A site that mixes small nonpolar residues and exposed backbone with charges of both signs poses an awkward chemical problem: a binder must cover a surface that offers few large side chains to grip, without burying a charge unpaired. The target here, a helix-hairpin-helix domain-containing protein from Actinomycetota, presented such a site to a 90-residue helical minibinder.

Target sequence: MAKQSPAKIKKLRGEAMRAAAARKTERAKSASTINEVDLDAYSDVDGVWRELGLAAPVRRALIDDGYYKLSDLRKVSLDAIKELHGMGPNAIRILTSAMKKADLSFRK

Starting binder: SEEIKKEFVEVLKLFKELILAEIDSEELKNILEEIIKLAKKGKDFDEIYKKLVKVEPYIEKMKDKEARKIADALYNDIFYLFNMFYEANN

Here is the predicted structure of the unmutated complex.
Amino acid sequence: MAKQSPAKIKKLRGEAMRAAAARKTERAKSASTINEVDLDAYSDVDGVWRELGLAAPVRRALIDDGYYKLSDLRKVSLDAIKELHGMGPNAIRILTSAMKKADLSFRK
Amino acid sequence: SEEIKKEFVEVLKLFKELILAEIDSEELKNILEEIIKLAKKGKDFDEIYKKLVKVEPYIEKMKDKEARKIADALYNDIFYLFNMFYEANN
């Protein structure tokens, strides 16, 4: 699946801005279409990733793929991790440093 | 590059206005202002990342659940733009 284009980002940002303005006006009404993620579900299981300082999008991508702790990453290659949504250079650096400190290796 | 930086700064400013309308916190305001300052300079990307993560508890504490969902959606957009901005400058 290809990463989102700059034009798609501009569209999503505009939609979020208009939705935010509408939400401020329509606060009394229920409107769940902009965010379908149960924000509280991840907080129960993402503590290892939080402690490492990983941002929420990265923590969610790891949890969605079934990785809850550093030792779980032995099951997956670094190249596969790099393909996860939200996985940018900062997140990769944090994960590789933490794996090295723990004397763990990604799958080959 | 310069266009990606402008987009990132624009989304950060929008986020700042939206979340500070819901949360009266001088600490949060200062964090967001420093992020925007660093973004305009186009450097210290590791520091920007760390400061963005510090914003998350404020989003989590928002009492209006619909406003919280909007803030979270915009926060995810910020990180997508941050990664593009980082790659364009490194």
């Amino acid at each position: 699946m290809a990463k989102q284009s700059p034009a798609k980002i501009k569209k999503l940002r505009g939609e979020a801005m208009r939705a935010a303005a509408a939400r401020k006006t329509e606060r009394a009404k229920s409107a769940s279409t902009i965010n379908e993620v149960d924000l509280d579900a991840y907080s129960d299981v993402d503590g290892v990733w939080r402690e490492l300082g990983l941002a929420a999008p990265v923590r969610r991508a790891l949890i969605d793929d079934g990785y809850y702790k550093l030792s779980d990453l032995r099951k997956v290659s670094l190249d596969a991790i790099k393909e996860l949504h939200g996985m940018g250079p900062n997140a990769i650096r944090i994960l590789t440093s933490a794996m090295k400190k723990a004397d763990l290796s990604f799958r080959k | 590059s310069e266009e990606i930086k402008k987009e990132f700064v624009e989304v950060l400013k929008l986020f700042k206005e939206l979340i500070l309308a819901e949360i009266d916190s001088e600490e949060l305001k200062n964090i967001l202002e420093e992020i925007i300052k660093l973004a305009k300079k186009g450097k210290d990307f590791d520091e920007i990342y760390k400061k963005l993560v510090k914003v998350e508890p404020y989003i989590e504490k928002m009492k209006d659940k619909e406003a919280r969902k909007i803030a979270d959606a915009l926060y995810n957009d910020i990180f997508y733009l941050f990664n593009m901005f980082y790659e364009a400058n490194n």

All structures and binding outcomes were computed, and none was measured at the bench.

The starting binder engaged mainly through its third and fourth helices. Its Tyr49, Val53 and Phe79 gathered around target Ala55, while Phe82 and Tyr86 lay against target Asn90. Binder Asp46, Glu56, Glu60 and Asp72 paired with target Arg93, Arg59, Arg50 and Arg60, respectively. Each mutant was built on the current lead and compared with it.

For the first mutant, K51L with Y86E, the prediction was enhanced binding. Binder position 51, on helix 3, made no lasting contact in either form. On helix 4, Tyr86 had packed against target Pro89 and Asn90 and hydrogen-bonded to Arg93; glutamate kept the Pro89 contact and formed a salt bridge with Arg93. Binder Tyr75 and Asn83 also settled against target Pro57 and Gly88. Charge pairing may have helped, but neither swap was isolated. Both were carried forward.

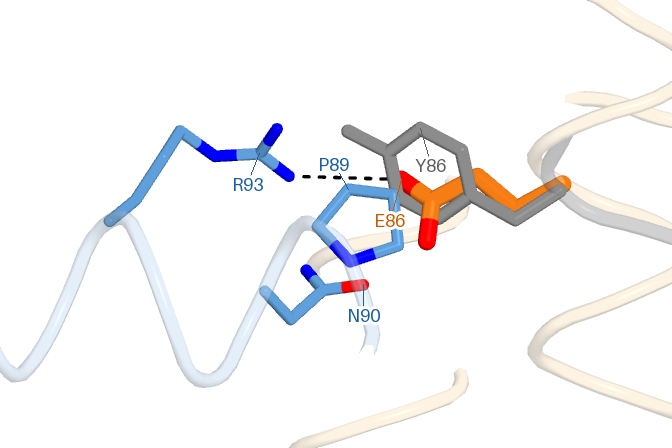
Y86E near target Pro89, Asn90 and Arg93, with the old binder overlaid on the new pose: old side chain gray, new one orange, target residues blue. These views use one predicted model apiece and draw its polar contacts as dashes; some don't hold up in repeat predictions, and the text doesn't count them.

Y49E with V53N seemed to diminish predicted affinity sharply, leaving no reliable pose. Binder Tyr49 had hydrogen-bonded to the backbone of target Ala55 and packed against Ala55, Asn90 and Ile94, with Val53 also covering Ala55. Smaller or more polar groups presumably could not replace this nonpolar cover.

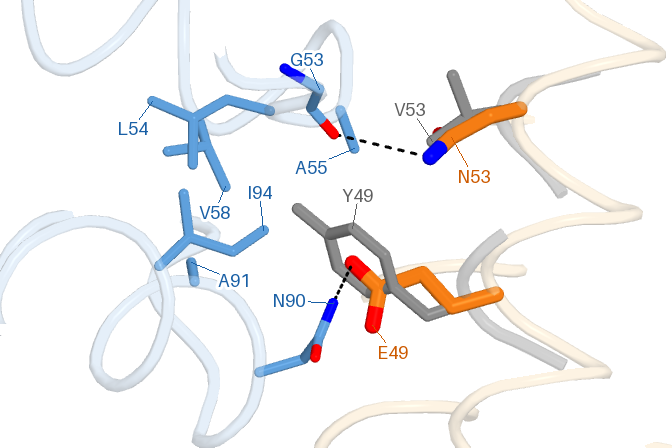
Y49E and V53N with target residues including Ala55, Asn90 and Ile94.

What E56K and Y75W did was greatly reduce modelled binding, and the complex could not be placed with confidence. Binder Glu56 had paired with target Arg59 and hydrogen-bonded to the backbone of Ala56, at the start of a helix, where an acid is well suited. Lysine would be expected to repel Arg59, although tryptophan might also have crowded target Pro57, which Tyr75 had touched.

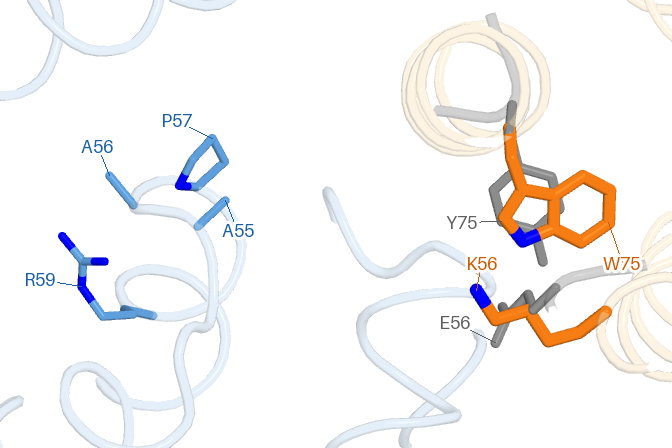
E56K and Y75W with target Ala55, Ala56, Pro57 and Arg59.

Against the target, the K69R and N76F mutant was predicted to perform on par with the current lead. Binder position 69 stayed out of steady contact. Asn76, on helix 4, had only grazed target Arg27, Pro57 and Arg60, whereas phenylalanine packed against the latter two. This added packing brought no evident net gain, and neither swap was kept.

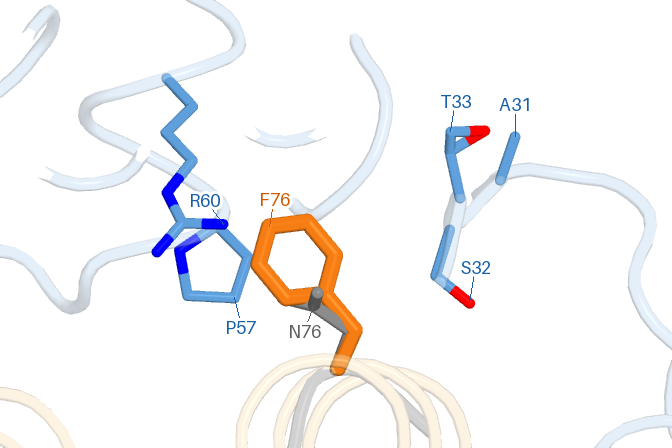
N76F with target residues including Pro57 and Arg60.

When N76Q and E86Y were put into the binder, computed affinity held. Gln76 remained as loosely engaged as asparagine. The restored Tyr86 recovered its Asn90 packing and Arg93 hydrogen bond on the target, while the contacts of binder Tyr75 with Pro57 and Asn83 with Gly88 lapsed. Position 86 thus appeared to accept either partner for Arg93, weakening the case that glutamate alone explained the earlier gain. The current lead stood.

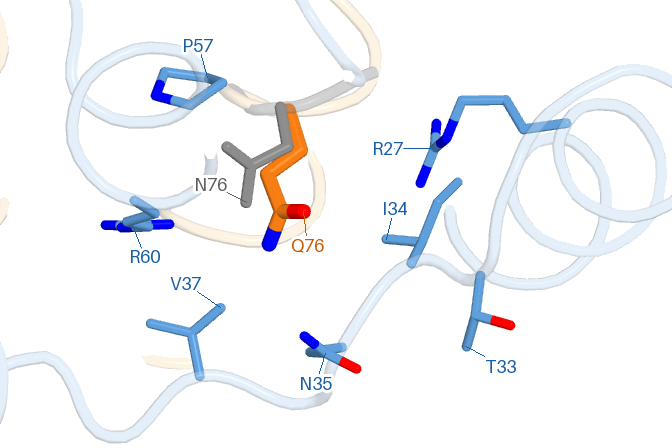
N76Q with target residues including Arg27, Ile34, Asn35, Val37 and Arg60.

For E56Q with E60N, the prediction was severely reduced binding, with no dependable pose. These swaps kept polar groups on helix 3 but removed the charges that had paired with target Arg59 and Arg50. Neutral amides were apparently poor substitutes, though the two positions could not be weighed separately.

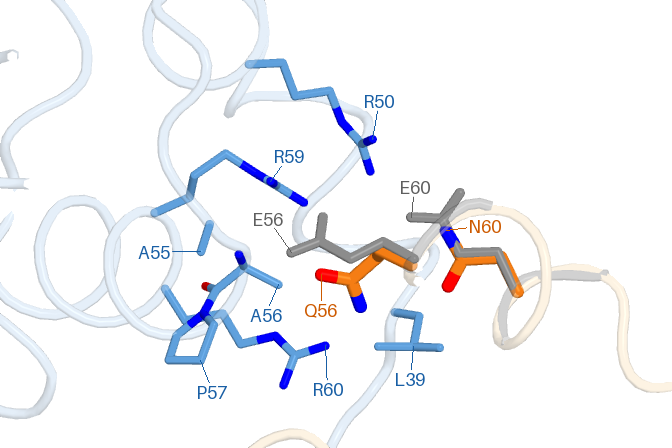
E56Q and E60N laid onto the earlier design's pose, with target residues including Arg50, Ala56 and Arg59.

E34K with N76F seemed to leave predicted affinity intact. Binder position 34, on helix 2, did not engage the target, and Phe76 this time packed only against target Pro57. The hydrogen bond to target Asn90 passed from binder Asp46 to Glu86. Neither swap was retained.

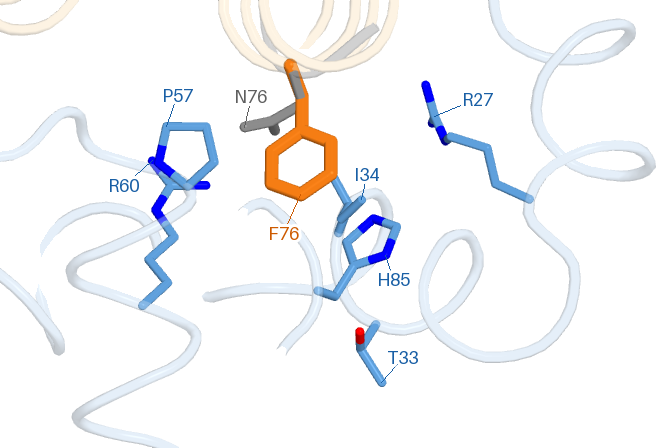
N76F with target residues including Arg27, Pro57 and Arg60.

The effect of E7G and N83Q was to reduce modelled binding. Glycine removed a salt bridge from binder helix 1 to target Arg23. On helix 4, Asn83 had hydrogen-bonded to the backbone of target Gly86; the longer glutamine merely packed against Gly86 and Gly88. Binder Glu86 also lost its pairing with target Arg93, and Glu87 its contact with Pro89, suggesting a poorer fit along this loop.

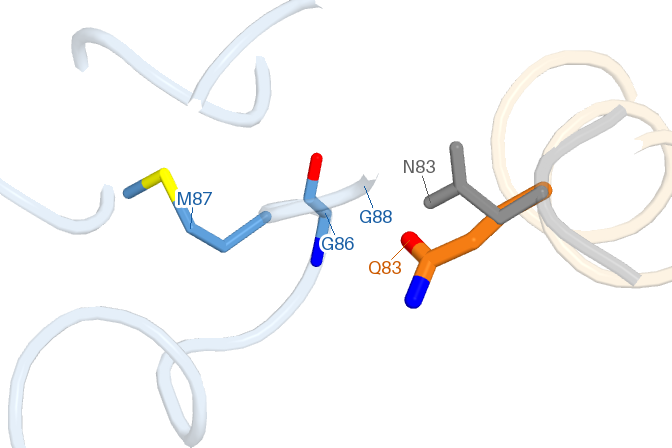
N83Q with target Gly86, Met87 and Gly88, the old binder overlaid on the new pose.

The E7P and A67G mutant performed about as well as the current lead in the predictions. Proline also gave up the salt bridge to target Arg23, while binder position 67 only brushed target Arg13 before and after. That bridge therefore looked dispensable, pointing toward N83Q as the likelier cause of the preceding loss. The current lead was unchanged.

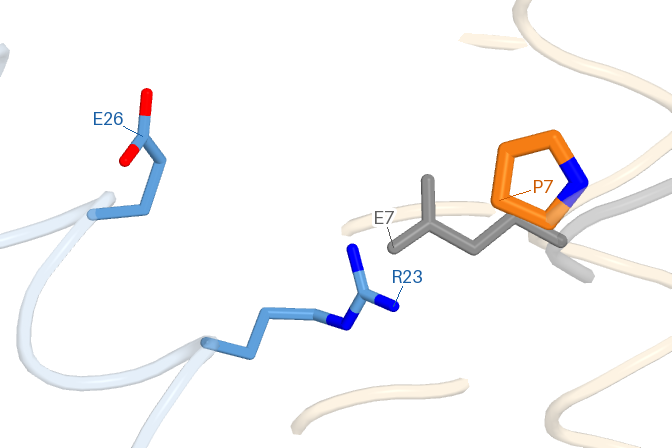
E7P with target Arg23 and Glu26.

When F82L and E86Y were introduced, expected affinity fell steeply and no convincing pose emerged. Binder Phe82 had packed against target Asn90, and Glu86 had paired with Arg93. Since Tyr86 had been tolerated before, suspicion fell on leucine, which may have been too small to replace the ring at the interface or within the binder.

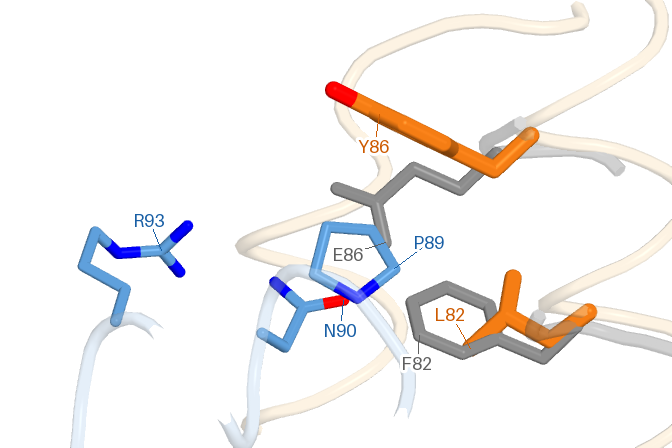
F82L and E86Y with target Pro89, Asn90 and Arg93.

For D72N with N76F, the prediction was stronger binding. Binder Asn72 surrendered the salt bridge to target Arg60 but hydrogen-bonded to the backbone of Val37 and Leu39 and packed against Asp38. Phe76 now met target Ile34, Leu39, Ala56 and Pro57, and binder helix 3 also closed on Leu39. Because N76F had twice brought no gain with other partners, the benefit probably required Asn72, whose neutral amide could approach this acidic loop without repulsion. Both swaps entered the current lead.

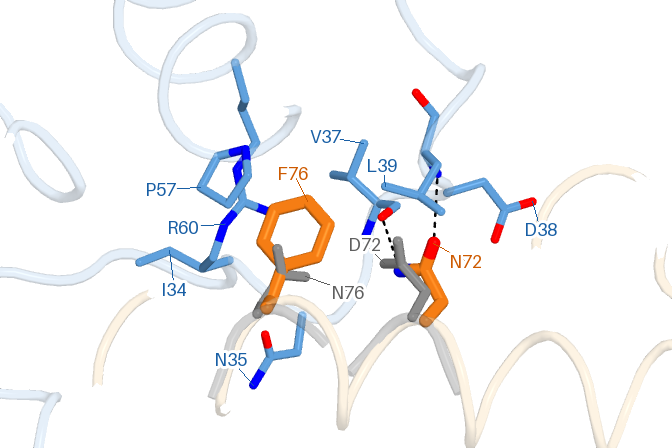
D72N and N76F with target residues including Ile34, Val37, Asp38, Leu39 and Pro57.

A67L with D77I seemed to weaken predicted affinity drastically. Binder position 67 remained marginal, brushing target Ile9 in place of Arg13. Ile77 packed against target Ala20 and Arg23 but lost the salt bridges that aspartate had made with Arg23 and Arg27, and binder Asn72 lost its hydrogen bond to Leu39. Leaving those arginines without their acid was a plausible, though unproven, cause.

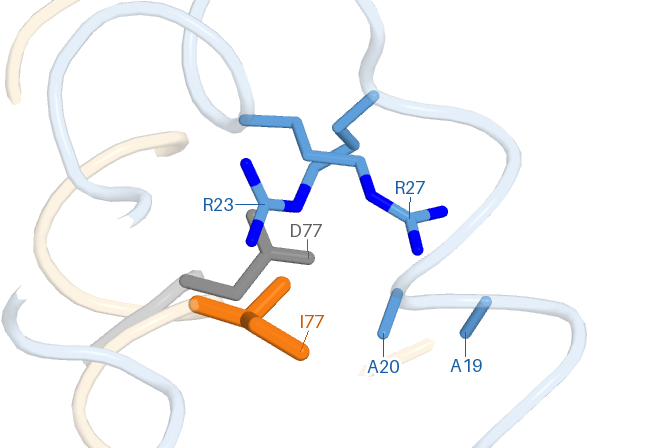
D77I with target Ala19, Ala20, Arg23 and Arg27.

What L20W and A73I did was leave modelled binding much as it was. Binder position 20 went from a faint contact with target Met1 to no steady one. Ile73 traded target Asn35 for Met17, Ala20 and Glu36, but binder Phe79 lost target Val58, and Tyr80 lost Pro57 and Gly86. The changes may have cancelled, and neither swap was adopted.

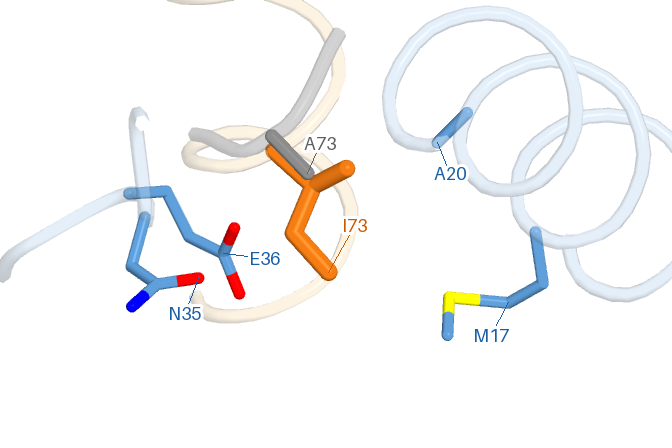
A73I with target Met17, Ala20, Asn35 and Glu36.

The I59L, F76M and D77Q mutant was predicted to perform far worse than the current lead, without a trustworthy pose. It altered binder Ile59 and Phe76, both of which had packed against target Leu39, and again removed the acid facing target Arg23 and Arg27. The result was consistent with a need for Asp77, but disturbed packing could equally have contributed.

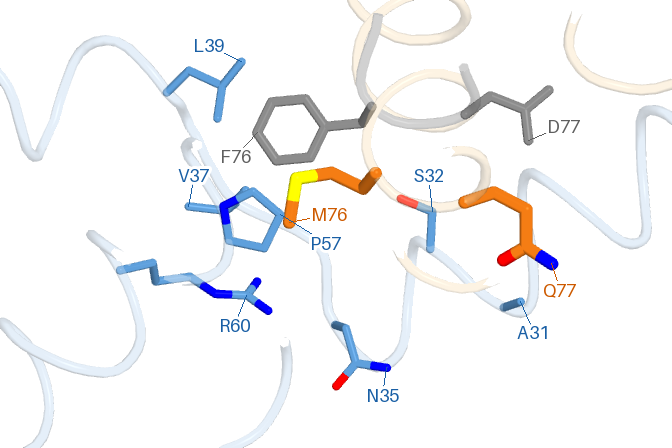
F76M and D77Q with target residues including Val37, Leu39, Pro57 and Arg60.

With E66Y and F76W in the binder, computed affinity fell. Glu66 had skimmed target Arg13, whereas tyrosine packed against Met17. Trp76 hydrogen-bonded to the backbone of target Val37 and touched Val37, Pro57 and Arg60, but abandoned Ile34, Leu39 and Ala56; binder Tyr80 also left Pro57. The larger ring may have fitted less well, although its effect was not isolated.

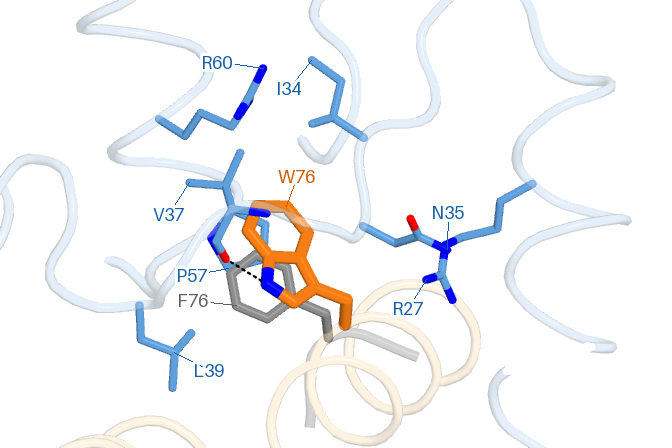
F76W with target residues including Ile34, Val37, Leu39, Pro57 and Arg60.

For F15A, K54E and A71V together, the prediction was improved binding. None of these binder positions, on helices 1, 3 and 4, held a steady target contact before or after. Binder Arg68 gained a salt bridge with target Asp40, while Glu56, Ile59 and Glu60 released Leu39. The contacts did not explain the gain, which may have reflected repacking within the binder. All three swaps were carried forward.

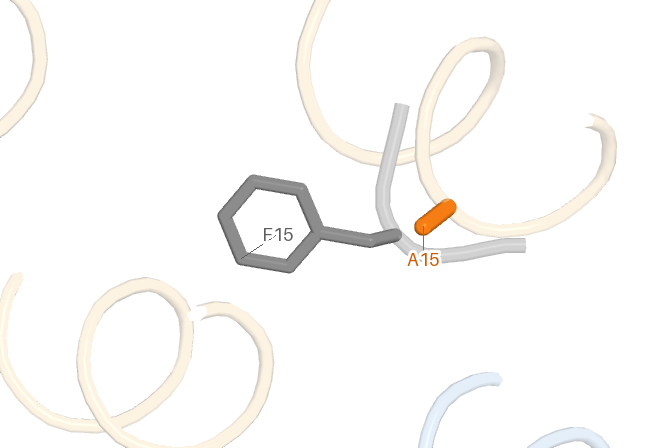
F15A, with no target residue near enough to be drawn.

A67N with I70K seemed to enhance predicted affinity. Binder position 67 stayed clear of the target. Ile70 had packed against target Pro6, Ile9 and Lys10, whereas lysine lay loosely beside Asn35 and Glu36. Binder Lys65 and Lys69 gained salt bridges with target Asp38 and Glu36, Ala73 met Val37, and Glu7 parted from Arg23. A more positive helix 4 may have favored the acidic loop, though Lys70 made no bridge itself. Both swaps were kept.

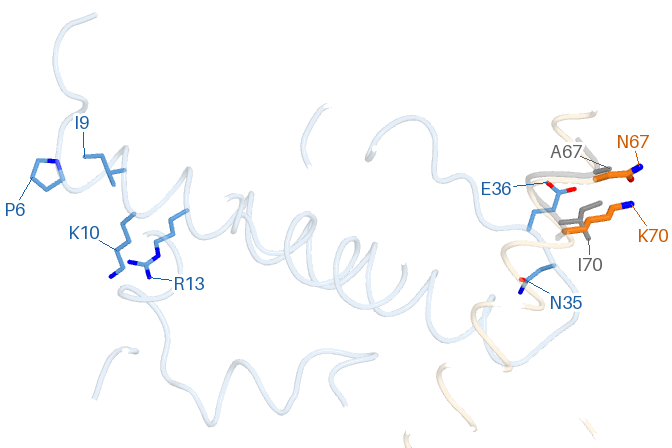
A67N and I70K with target residues including Pro6, Ile9, Lys10, Asn35 and Glu36.

This mutant was the best overall, carrying F15A, K51L, K54E, A67N, I70K, A71V, D72N, N76F and Y86E. It had a confidently modelled interface and was predicted to bind far better than the starting design.

Final binder: SEEIKKEFVEVLKLAKELILAEIDSEELKNILEEIIKLAKKGKDFDEIYKLLVEVEPYIEKMKDKENRKKVNALYFDIFYLFNMFEEANN

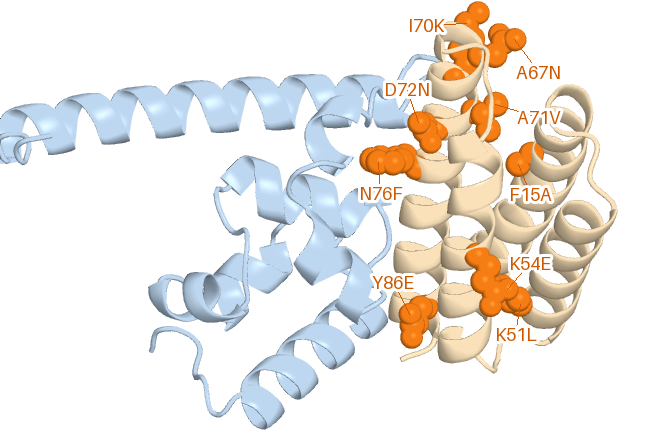
The final complex, with the target pale blue, the binder pale orange and side chains that differ from the start shown as orange spheres.

Taken together, the predictions favored nonpolar cover over target Ala55 to Pro57, supplied by binder Tyr49, Val53, Phe76 and Phe79, with Phe82 retained nearby. They favored acids at binder positions 56 and 60, opposite target Arg59 and Arg50, and probably at 77. Target Arg93 was served by binder Asp46 and either glutamate or tyrosine at 86, and the backbone of target Gly86 by the short amide of binder Asn83. Along the target's acidic loop, from Glu36 to Asp40, the preferred arrangement was a neutral Asn72 accompanied by Lys65, Arg68 and Lys69. Although the swaps were tested in combination, the predictions argued against polar replacements at binder positions 49 and 53, loss of the acids at 56, 60 and 77, a smaller side chain at 82, and larger ones than phenylalanine at 76 or asparagine at 83.